The binder covered a helix near the C-terminus of a DUF3077 domain-containing protein from Pseudomonas, along with the loops beside it. This surface was charged at one end and largely hydrophobic at the other.

Target sequence: MSNQPPKDPNPDNVSIGSATFGEGATGSSTHRLFRVVPGHQYDYLLEQANVLMSCVYKLTREASLEPDDTLIVAAHYLSGMAKALIEDIAMAQMIAPLETQ

Starting nanobody (VHH): QVQLQESGGGLVQAGGSLRLSCAASAANFRLYVMGWYRQAPGKERAAAAAANSSGDTYAADSVKGRFTISRDNAKNTVYLQMNSLKPEDTAVYYCAAILSLNIDNRYWGQGTQVTVSS

Predicted starting complex, target first:
Amino acid sequence: MSNQPPKDPNPDNVSIGSATFGEGATGSSTHRLFRVVPGHQYDYLLEQANVLMSCVYKLTREASLEPDDTLIVAAHYLSGMAKALIEDIAMAQMIAPLETQ
Amino acid sequence: QVQLQESGGGLVQAGGSLRLSCAASAANFRLYVMGWYRQAPGKERAAAAAANSSGDTYAADSVKGRFTISRDNAKNTVYLQMNSLKPEDTAVYYCAAILSLNIDNRYWGQGTQVTVSS
């Protein structure tokens, strides 16, 4: 970890760690297994969401051609990741401080 | 386009409770993050609570444990249940909405006054 003072990031443009994914044993949205880690820039999050959805596209196409429950489970988790990244950006923008400009 | 209409504000004694409602006119309400901002006299408007349609919520430290945001996606409505109200909670409360596909824009309601008397 750097000993230098941390740079003051633009908090309006980073993840805040509010979004979750991965249903727990009960299937409840209130006990999810994974959470977005705060502090990642929006552009990077969007790039990762695009990569994840590209994977989902391939997996769901393969599963439609040759049914395989494992591919669907993988697509579900990967789409959950992409969805959570996008949702965390939206939550961060909703709560962002209003500046007097 | 989203139109937001708040209701439920008013005068309440300290320690009391109030429930705010916000009706939204939006075709794809489930895609919106909904929130409540408040602006106390002489202060900047700041987020108090927010909820996406996936069950994730945010609450500002000053209201955690006292305010609960919820939403009814079938009725295009978001609620703010405010318990254990304090005079410091006196503010105009604004409903806000942001579409995840349009990350830069917040839509606002007209605001509803909440006054907490000691």
């Amino acid at each position: 970890m750097s000993n230098q003072p941390p740079k003051d990031p633009n908090p309006d443009n980073v993840s805040i760690g509010s979004a979750t994914f991965g249903e727990g044993a009960t299937g409840s949205s209130t006990h999810r297994l994974f959470r977005v880690v705060p502090g990642h820039q929006y552009d990077y999050l969007l790039e990762q969401a695009n990569v994840l959805m590209s994977c989902v596209y391939k997996l769901t196409r393969e599963a439609s051609l040759e049914p395989d429950d494992t591919l669907i489970v993988a697509a579900h988790y990967l789409s959950g990741m992409a969805k959570a990244l996008i949702e965390d950006i939206a939550m961060a923008q909703m709560i962002a401080p209003l500046e007097t400009q | 386009q989203v139109q937001l209409q708040e209701s439920g504000g008013g005068l309440v004694q300290a320690g009391g409770s109030l429930r705010l409602s916000c009706a939204a006119s939006a075709a794809n309400f489930r895609l919106y993050v909904m929130g409540w901002y408040r602006q106390a006299p002489g202060k900047e408007r700041a987020a108090a609570a927010a909820a996406n349609s996936s069950g994730d919520t945010y609450a500002a430290d000053s209201v955690k444990g006292r305010f609960t945001i919820s939403r009814d996606n079938a009725k295009n409505t978001v609620y703010l249940q405010m318990n254990s109200l304090k005079p410091e909670d006196t503010a105009v409360y604004y409903c806000a909405a942001i579409l995840s596909l349009n990350i830069d824009n917040r839509y606002w309601g007209q605001g509803t006054q909440v006054t907490v008397s000691s």

All structures and changes in binding were computed, and none was checked by measurement. Numbering is sequential along each chain rather than by an antibody scheme, and residues are the binder's unless assigned to the target.

At the start, CDR2 residues S54 and D56 made polar contacts among target T20, R32, K83 and E87. V33 in CDR1 lay against target A90, M91 and M94, while CDR3 covered target Q93 and M94. Framework residues Y37, R45, A47 and W108 met the stretch from target M94 to L98. This design was the first reference, and edits were carried forward only when a variant was predicted to improve on the reference.

The thing to know about D56H, A97W and I103S is that together they weakened the predicted interaction. H56 hydrogen-bonded to target T20 and R32, but the aspartate's salt bridge to that arginine was gone. S103 lost the isoleucine's hold on target Q93, and W97 only grazed target M94. Either loss could have contributed.

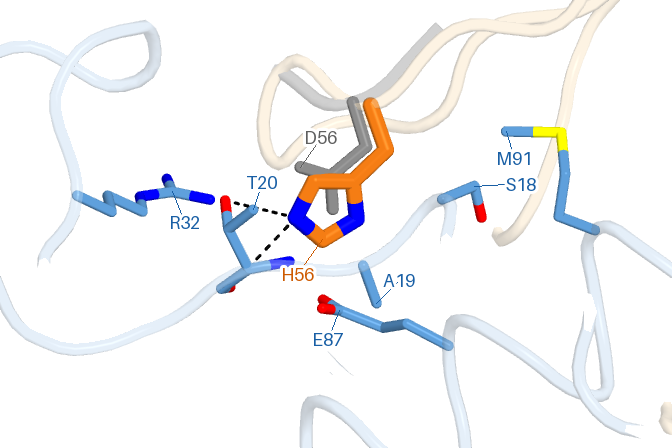
D56H near target T20, R32 and E87, with the old side chain gray, the new one orange and target residues blue. Dashes in these pictures mark polar contacts in a single prediction; the description keeps to bonds found in a majority of the models.

When S54T and A97Y were made, predicted binding went down sharply. T54 kept the hydrogen bonds to target R32 and E87 but not K83, and I103 lost its backbone bond to target Q93. Y97 hardly reached the target, so any cost of its bulk may have arisen within the nanobody.

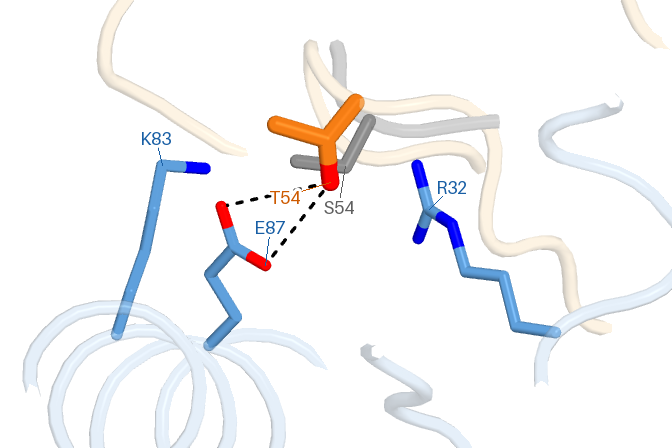
S54T beside target R32, K83 and E87.

Applied to the reference, S100E, N102D and N105R favored binding in the model, and this variant became the reference. Unlike the serine, E100 packed against target A90, despite the nearby negative charge of target E87. Positions 102 and 105 made no lasting contact, but L101 now reached target I86 and I103 reached target Y42. CDR3 may have settled more closely overall, although some contacts elsewhere were lost.

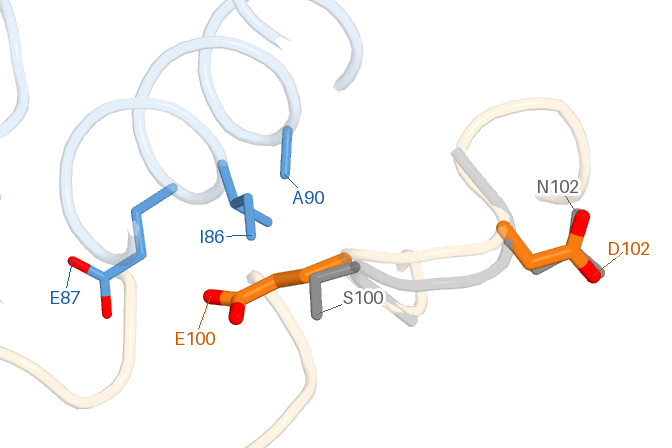
S100E and N102D with target I86, E87 and A90.

In terms of predicted binding, S53V with G55Y made the binder inferior to the reference. V53 gained packing against target E87, while Y55 only brushed target S29 and T30. CDR3 lost its contacts with target I86 and Y42, suggesting that extra bulk in CDR2 shifted how the binder sat.

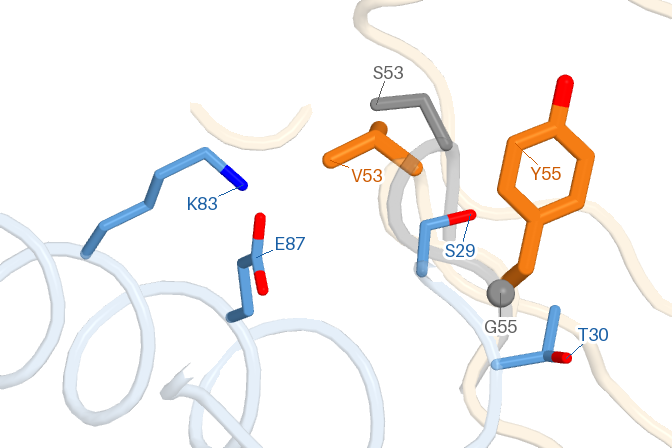
S53V and G55Y with target S29, T30, K83 and E87.

The S54T, E100D variant was predicted to bind more weakly than the reference. T54 added packing against target E87 but again lost the bond to target K83, and the shorter D100 scarcely reached target A90. Both edits preserved the side chain's chemistry, so shape or reach probably mattered.

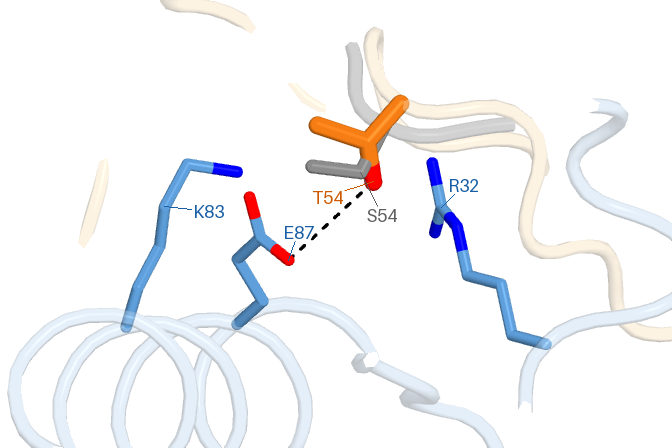
S54T among target R32, K83 and E87.

As far as modelled binding went, L99P, E100S and R105G were jointly detrimental. S100 gave up the glutamate's packing against target A90, and I103 left target Y42. Positions 99 and 105 had no stable contact before or after, though proline restricts a backbone and glycine loosens it, which may have reshaped CDR3.

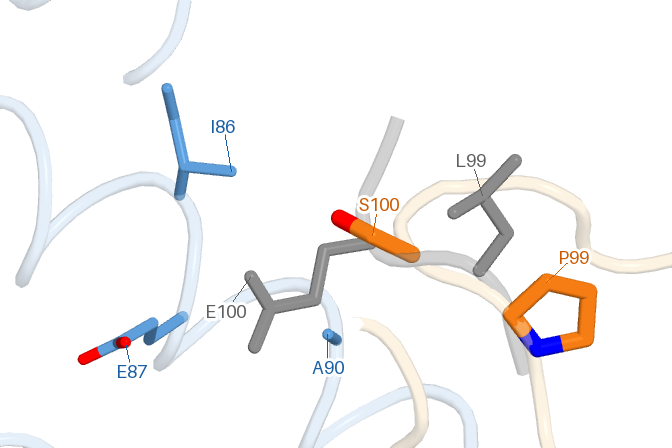
E100S and L99P with target I86, E87 and A90.

The main point about D56S with A96L is that the pair weakened the computed interaction. D56 had hydrogen-bonded to target T20 and paired with the positive charge of target R32, whereas S56 bonded only to the backbone of target S18. L96 still packed against target M94, leaving the lost aspartate as the likelier cause.

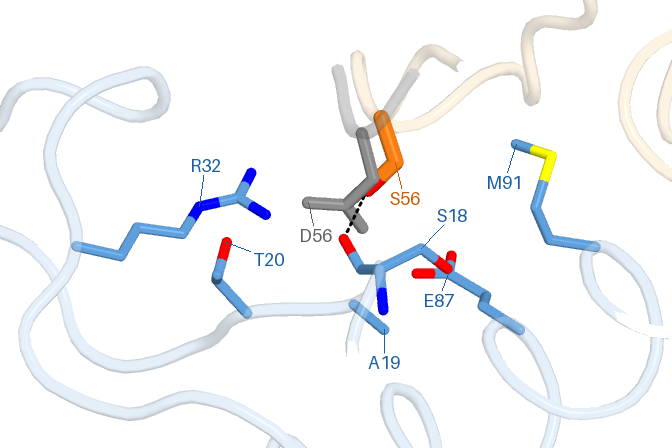
D56S near target S18, A19, T20 and R32.

With N52Q and R106F in the binder, predicted binding went down. The longer Q52 reached the backbone of target E87, but S54 lost its bond to target K83. F106 replaced the arginine's hydrogen bond to the backbone of target Q93 with packing against target Q93 and M94. The new contacts apparently did not repay those displaced.

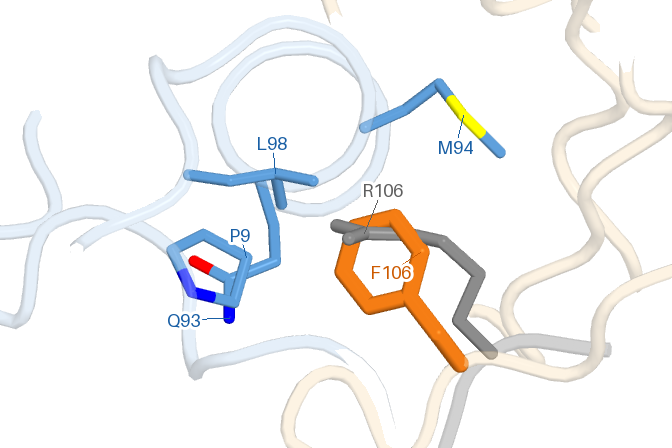
R106F beside target Q93, M94 and L98.

Applied to the reference, V33I, A50E and E100L strongly disfavored predicted binding. The variant could not be placed reliably on the target, so its contacts were unknown. V33 and A50 had both rested against target M91, and added bulk or a buried charge in that hydrophobic patch was a plausible cause.

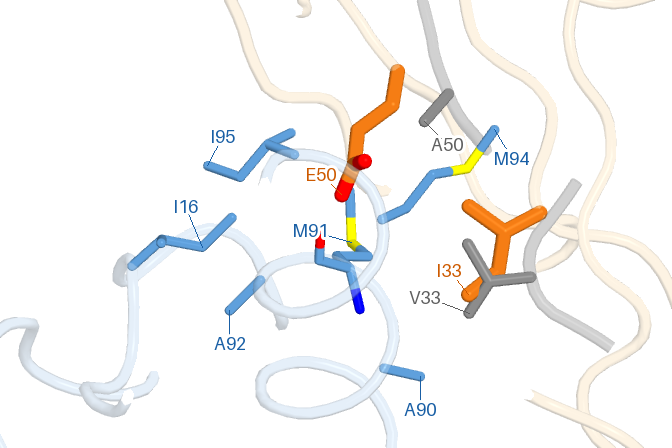
V33I and A50E with target A90, M91, M94 and I95.

For binding the target, N52S with R106H was predicted to leave the binder on par with the reference, which stayed in place. S52 packed against target M91, which the asparagine had only skimmed. H106 traded a bond to the backbone of target Q93 for contact with target L98. The gains and losses seemed to balance.

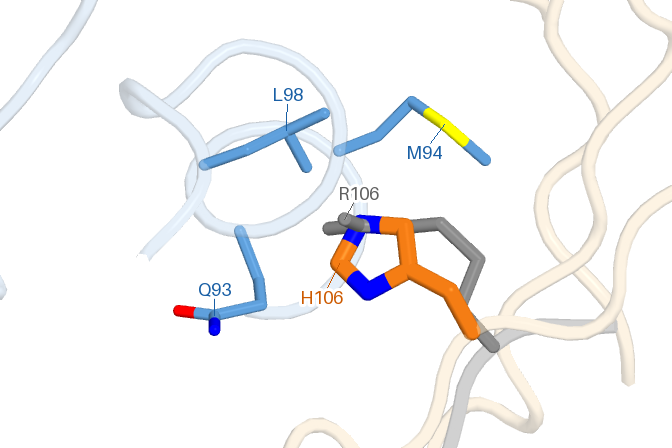
R106H beside target Q93, M94 and L98.

The S53G, L99H variant showed stronger predicted binding and became the reference. Neither position held a steady target contact before or after. N52 took over from A50 in packing against target M91, and L101 left target I86. These contacts did not explain the gain, though a change in loop conformation was possible.

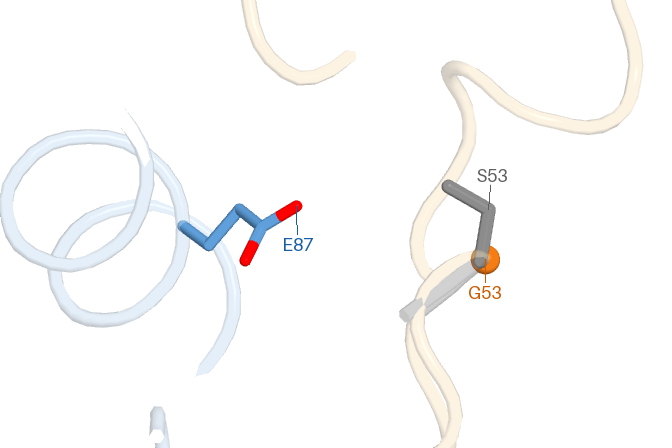
S53G with target E87.

As for computed binding, A50Y, S54H and T57V together were highly detrimental. Y50 engaged target M91, M94 and I95 far more than the alanine had, but A47 and Y58 lost target I95, and binder A96 lost target M94. The ring may have crowded out its neighbors. H54 also lost the bond to target K83, while position 57 remained marginal.

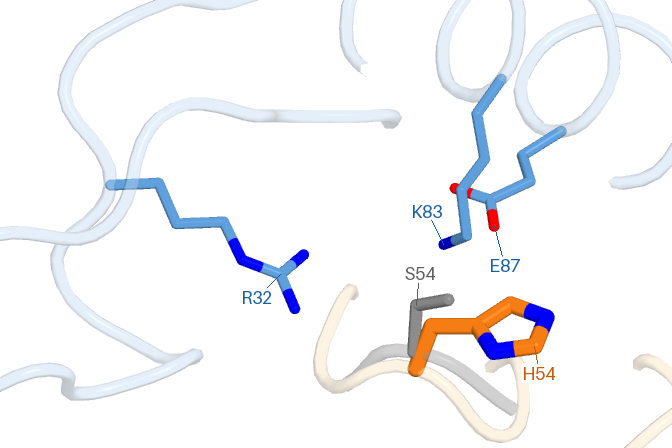
S54H among target R32, K83 and E87.

The thing to note about G35Y, E100Y and R106I is that they greatly weakened the predicted interaction. No dependable binding arrangement emerged. G35 had sat at the edge of contact with target M94, where a tyrosine may not have fitted. Isoleucine also lacked the polar side chain of R106, which had bonded to the backbone of target Q93.

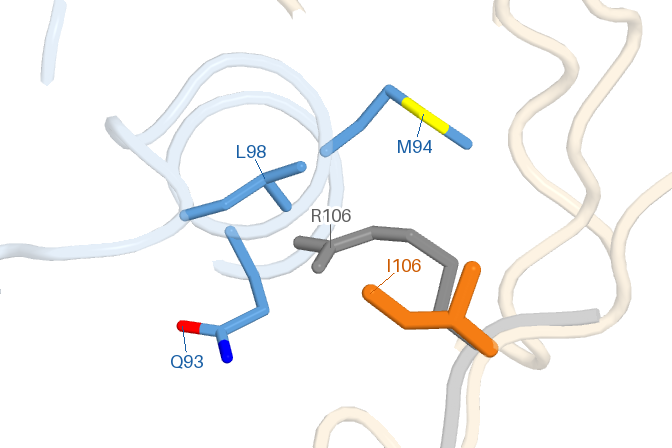
R106I laid onto the reference's pose, with target Q93, M94 and L98.

When S54L, D56W and A96M were introduced, expected binding fell steeply. The model gave no trustworthy complex to inspect. Large hydrophobic groups had replaced the serine and aspartate that bonded to target T20, R32, K83 and E87, probably a poor match for that polar patch. The effect of M96, where alanine had met target M94, could not be separated.

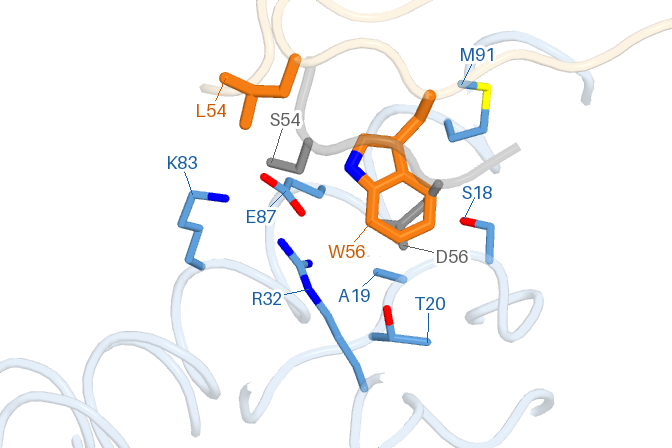
D56W and S54L with target T20, R32, K83 and E87.

Applied to the reference, N52T and A96T favored predicted binding, and both were carried forward. T52 kept the contact with target M91 and added packing and a hydrogen bond to target E87. Threonine's methyl and hydroxyl plausibly suited this border between nonpolar and charged surface. T96 stayed against target M94, and Y37 regained a bond to the backbone of target A96. S54 lost target K83 but gained a backbone bond to target E87, so its bond to the lysine was evidently dispensable here.

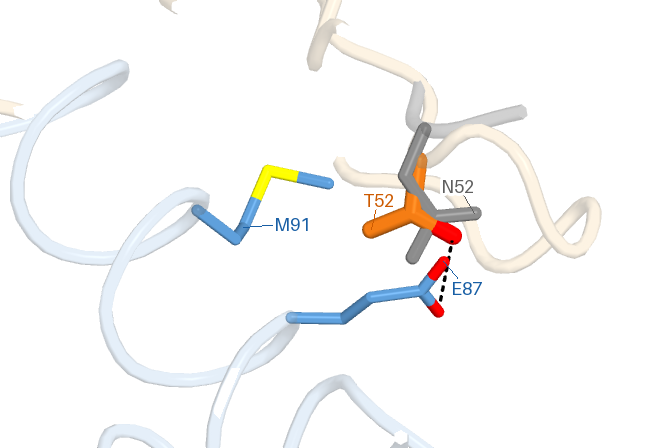
N52T beside target E87 and M91.

In terms of modelled binding, L31Q, G53H and I103L made the binder inferior to the reference. I103 had spanned target Y42, A90 and Q93, whereas L103 kept only target A90, suggesting that isoleucine's branching mattered as well as its hydrophobicity. Positions 31 and 53 made little or no contact in either design.

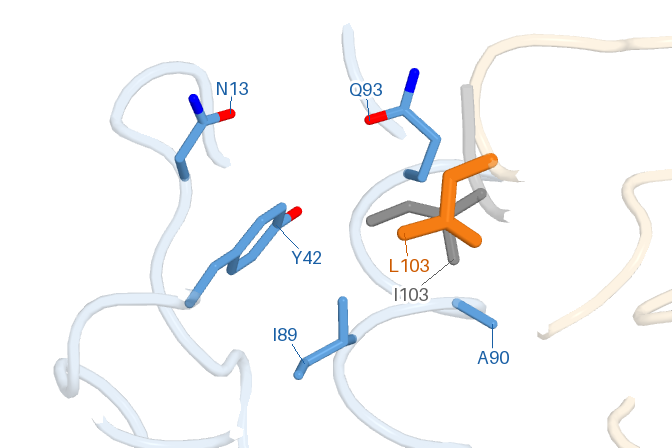
I103L near target Y42, I89, A90 and Q93.

The T52N, S54L variant was expected to bind much more weakly than the reference. N52 kept target M91 but let go of target E87, and L54 lay against that glutamate without hydrogen-bonding to it. Covering a carboxylate while removing its polar partners was probably costly.

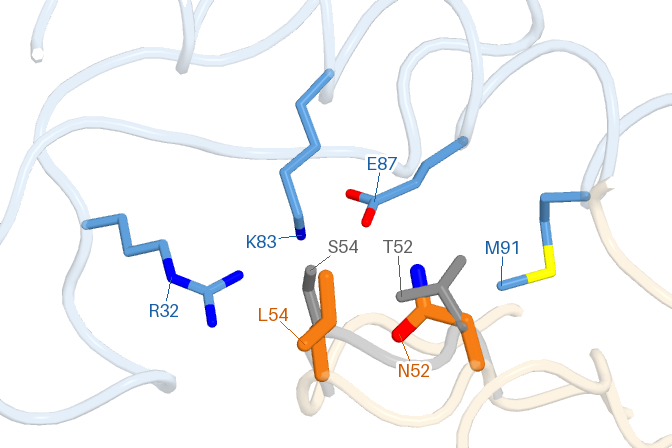
S54L and T52N with target R32, K83, E87 and M91.

As far as predicted binding went, I98Y with I103K was detrimental. Y98 kept the isoleucine's contacts, adding packing against target A90 and a hydrogen bond to target Q93. K103, however, lost target Y42 and A90 and only brushed target Q93. Losing that hydrophobic packing may have outweighed any gain from the tyrosine.

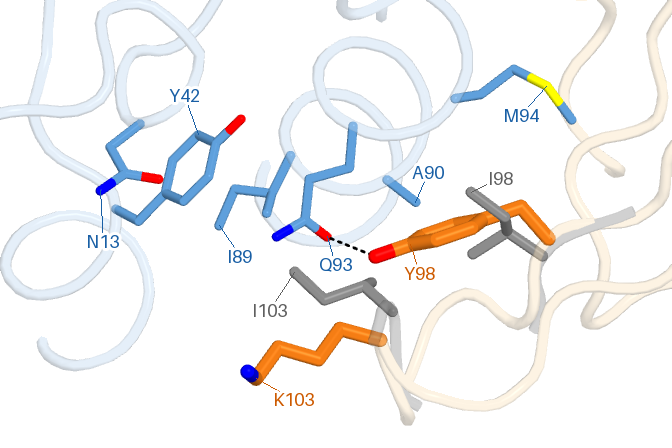
I98Y and I103K with target Y42, A90, Q93 and M94.

The point to take from V33F with I103R is that the pair greatly weakened the modelled interaction. F33 kept target A90 and M94 but lost target M91, and T52 no longer packed against the helix, as though the ring had pushed CDR2 away. R103 touched target A90 and hydrogen-bonded to target Q93 but lost target Y42. Either edit could have contributed.

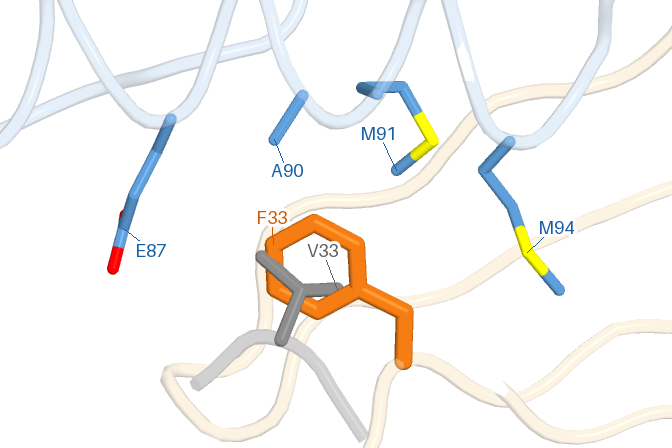
V33F near target E87, A90, M91 and M94.

The best design carried N52T, S53G, A96T, L99H, S100E, N102D and N105R, and was predicted to bind far better than the start, with a confidently modelled interface. Its edits arrived in groups, so none could be credited alone.

Final sequence: QVQLQESGGGLVQAGGSLRLSCAASAANFRLYVMGWYRQAPGKERAAAAAATGSGDTYAADSVKGRFTISRDNAKNTVYLQMNSLKPEDTAVYYCTAIHELDIDRRYWGQGTQVTVSS

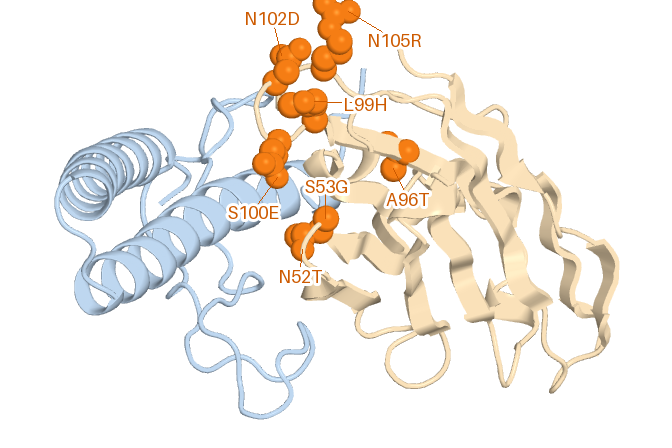
The whole final complex, with the target pale blue, the binder pale orange and side chains that differ from the start as orange spheres.

At the charged end of the site, the predictions favored compact polar side chains in CDR2. These were threonine at 52 and serine at 54 to hydrogen-bond with target E87, and aspartate at 56 for target R32 and T20. Nearby, E100 in the best design formed a salt bridge with target K83 and packed against target I86.

Along the hydrophobic face, they favored small residues around target M91 and M94, namely V33, G35, A50 and T96. Isoleucine suited 98, against target Q93 and M94, and 103, against target Y42, A90 and Q93. Y37 and R106 supplied hydrogen bonds to the target backbone near the helix end. A47 and Y58 covered target I95, and R45 and W108 covered target L98, although these positions and Y37 were never varied.

With the caution that edits were always tested together, the predictions argued against extra bulk at 33, 35 and 50, anything larger than serine at 54, removing the negative charge at 56, and replacing isoleucine at 103.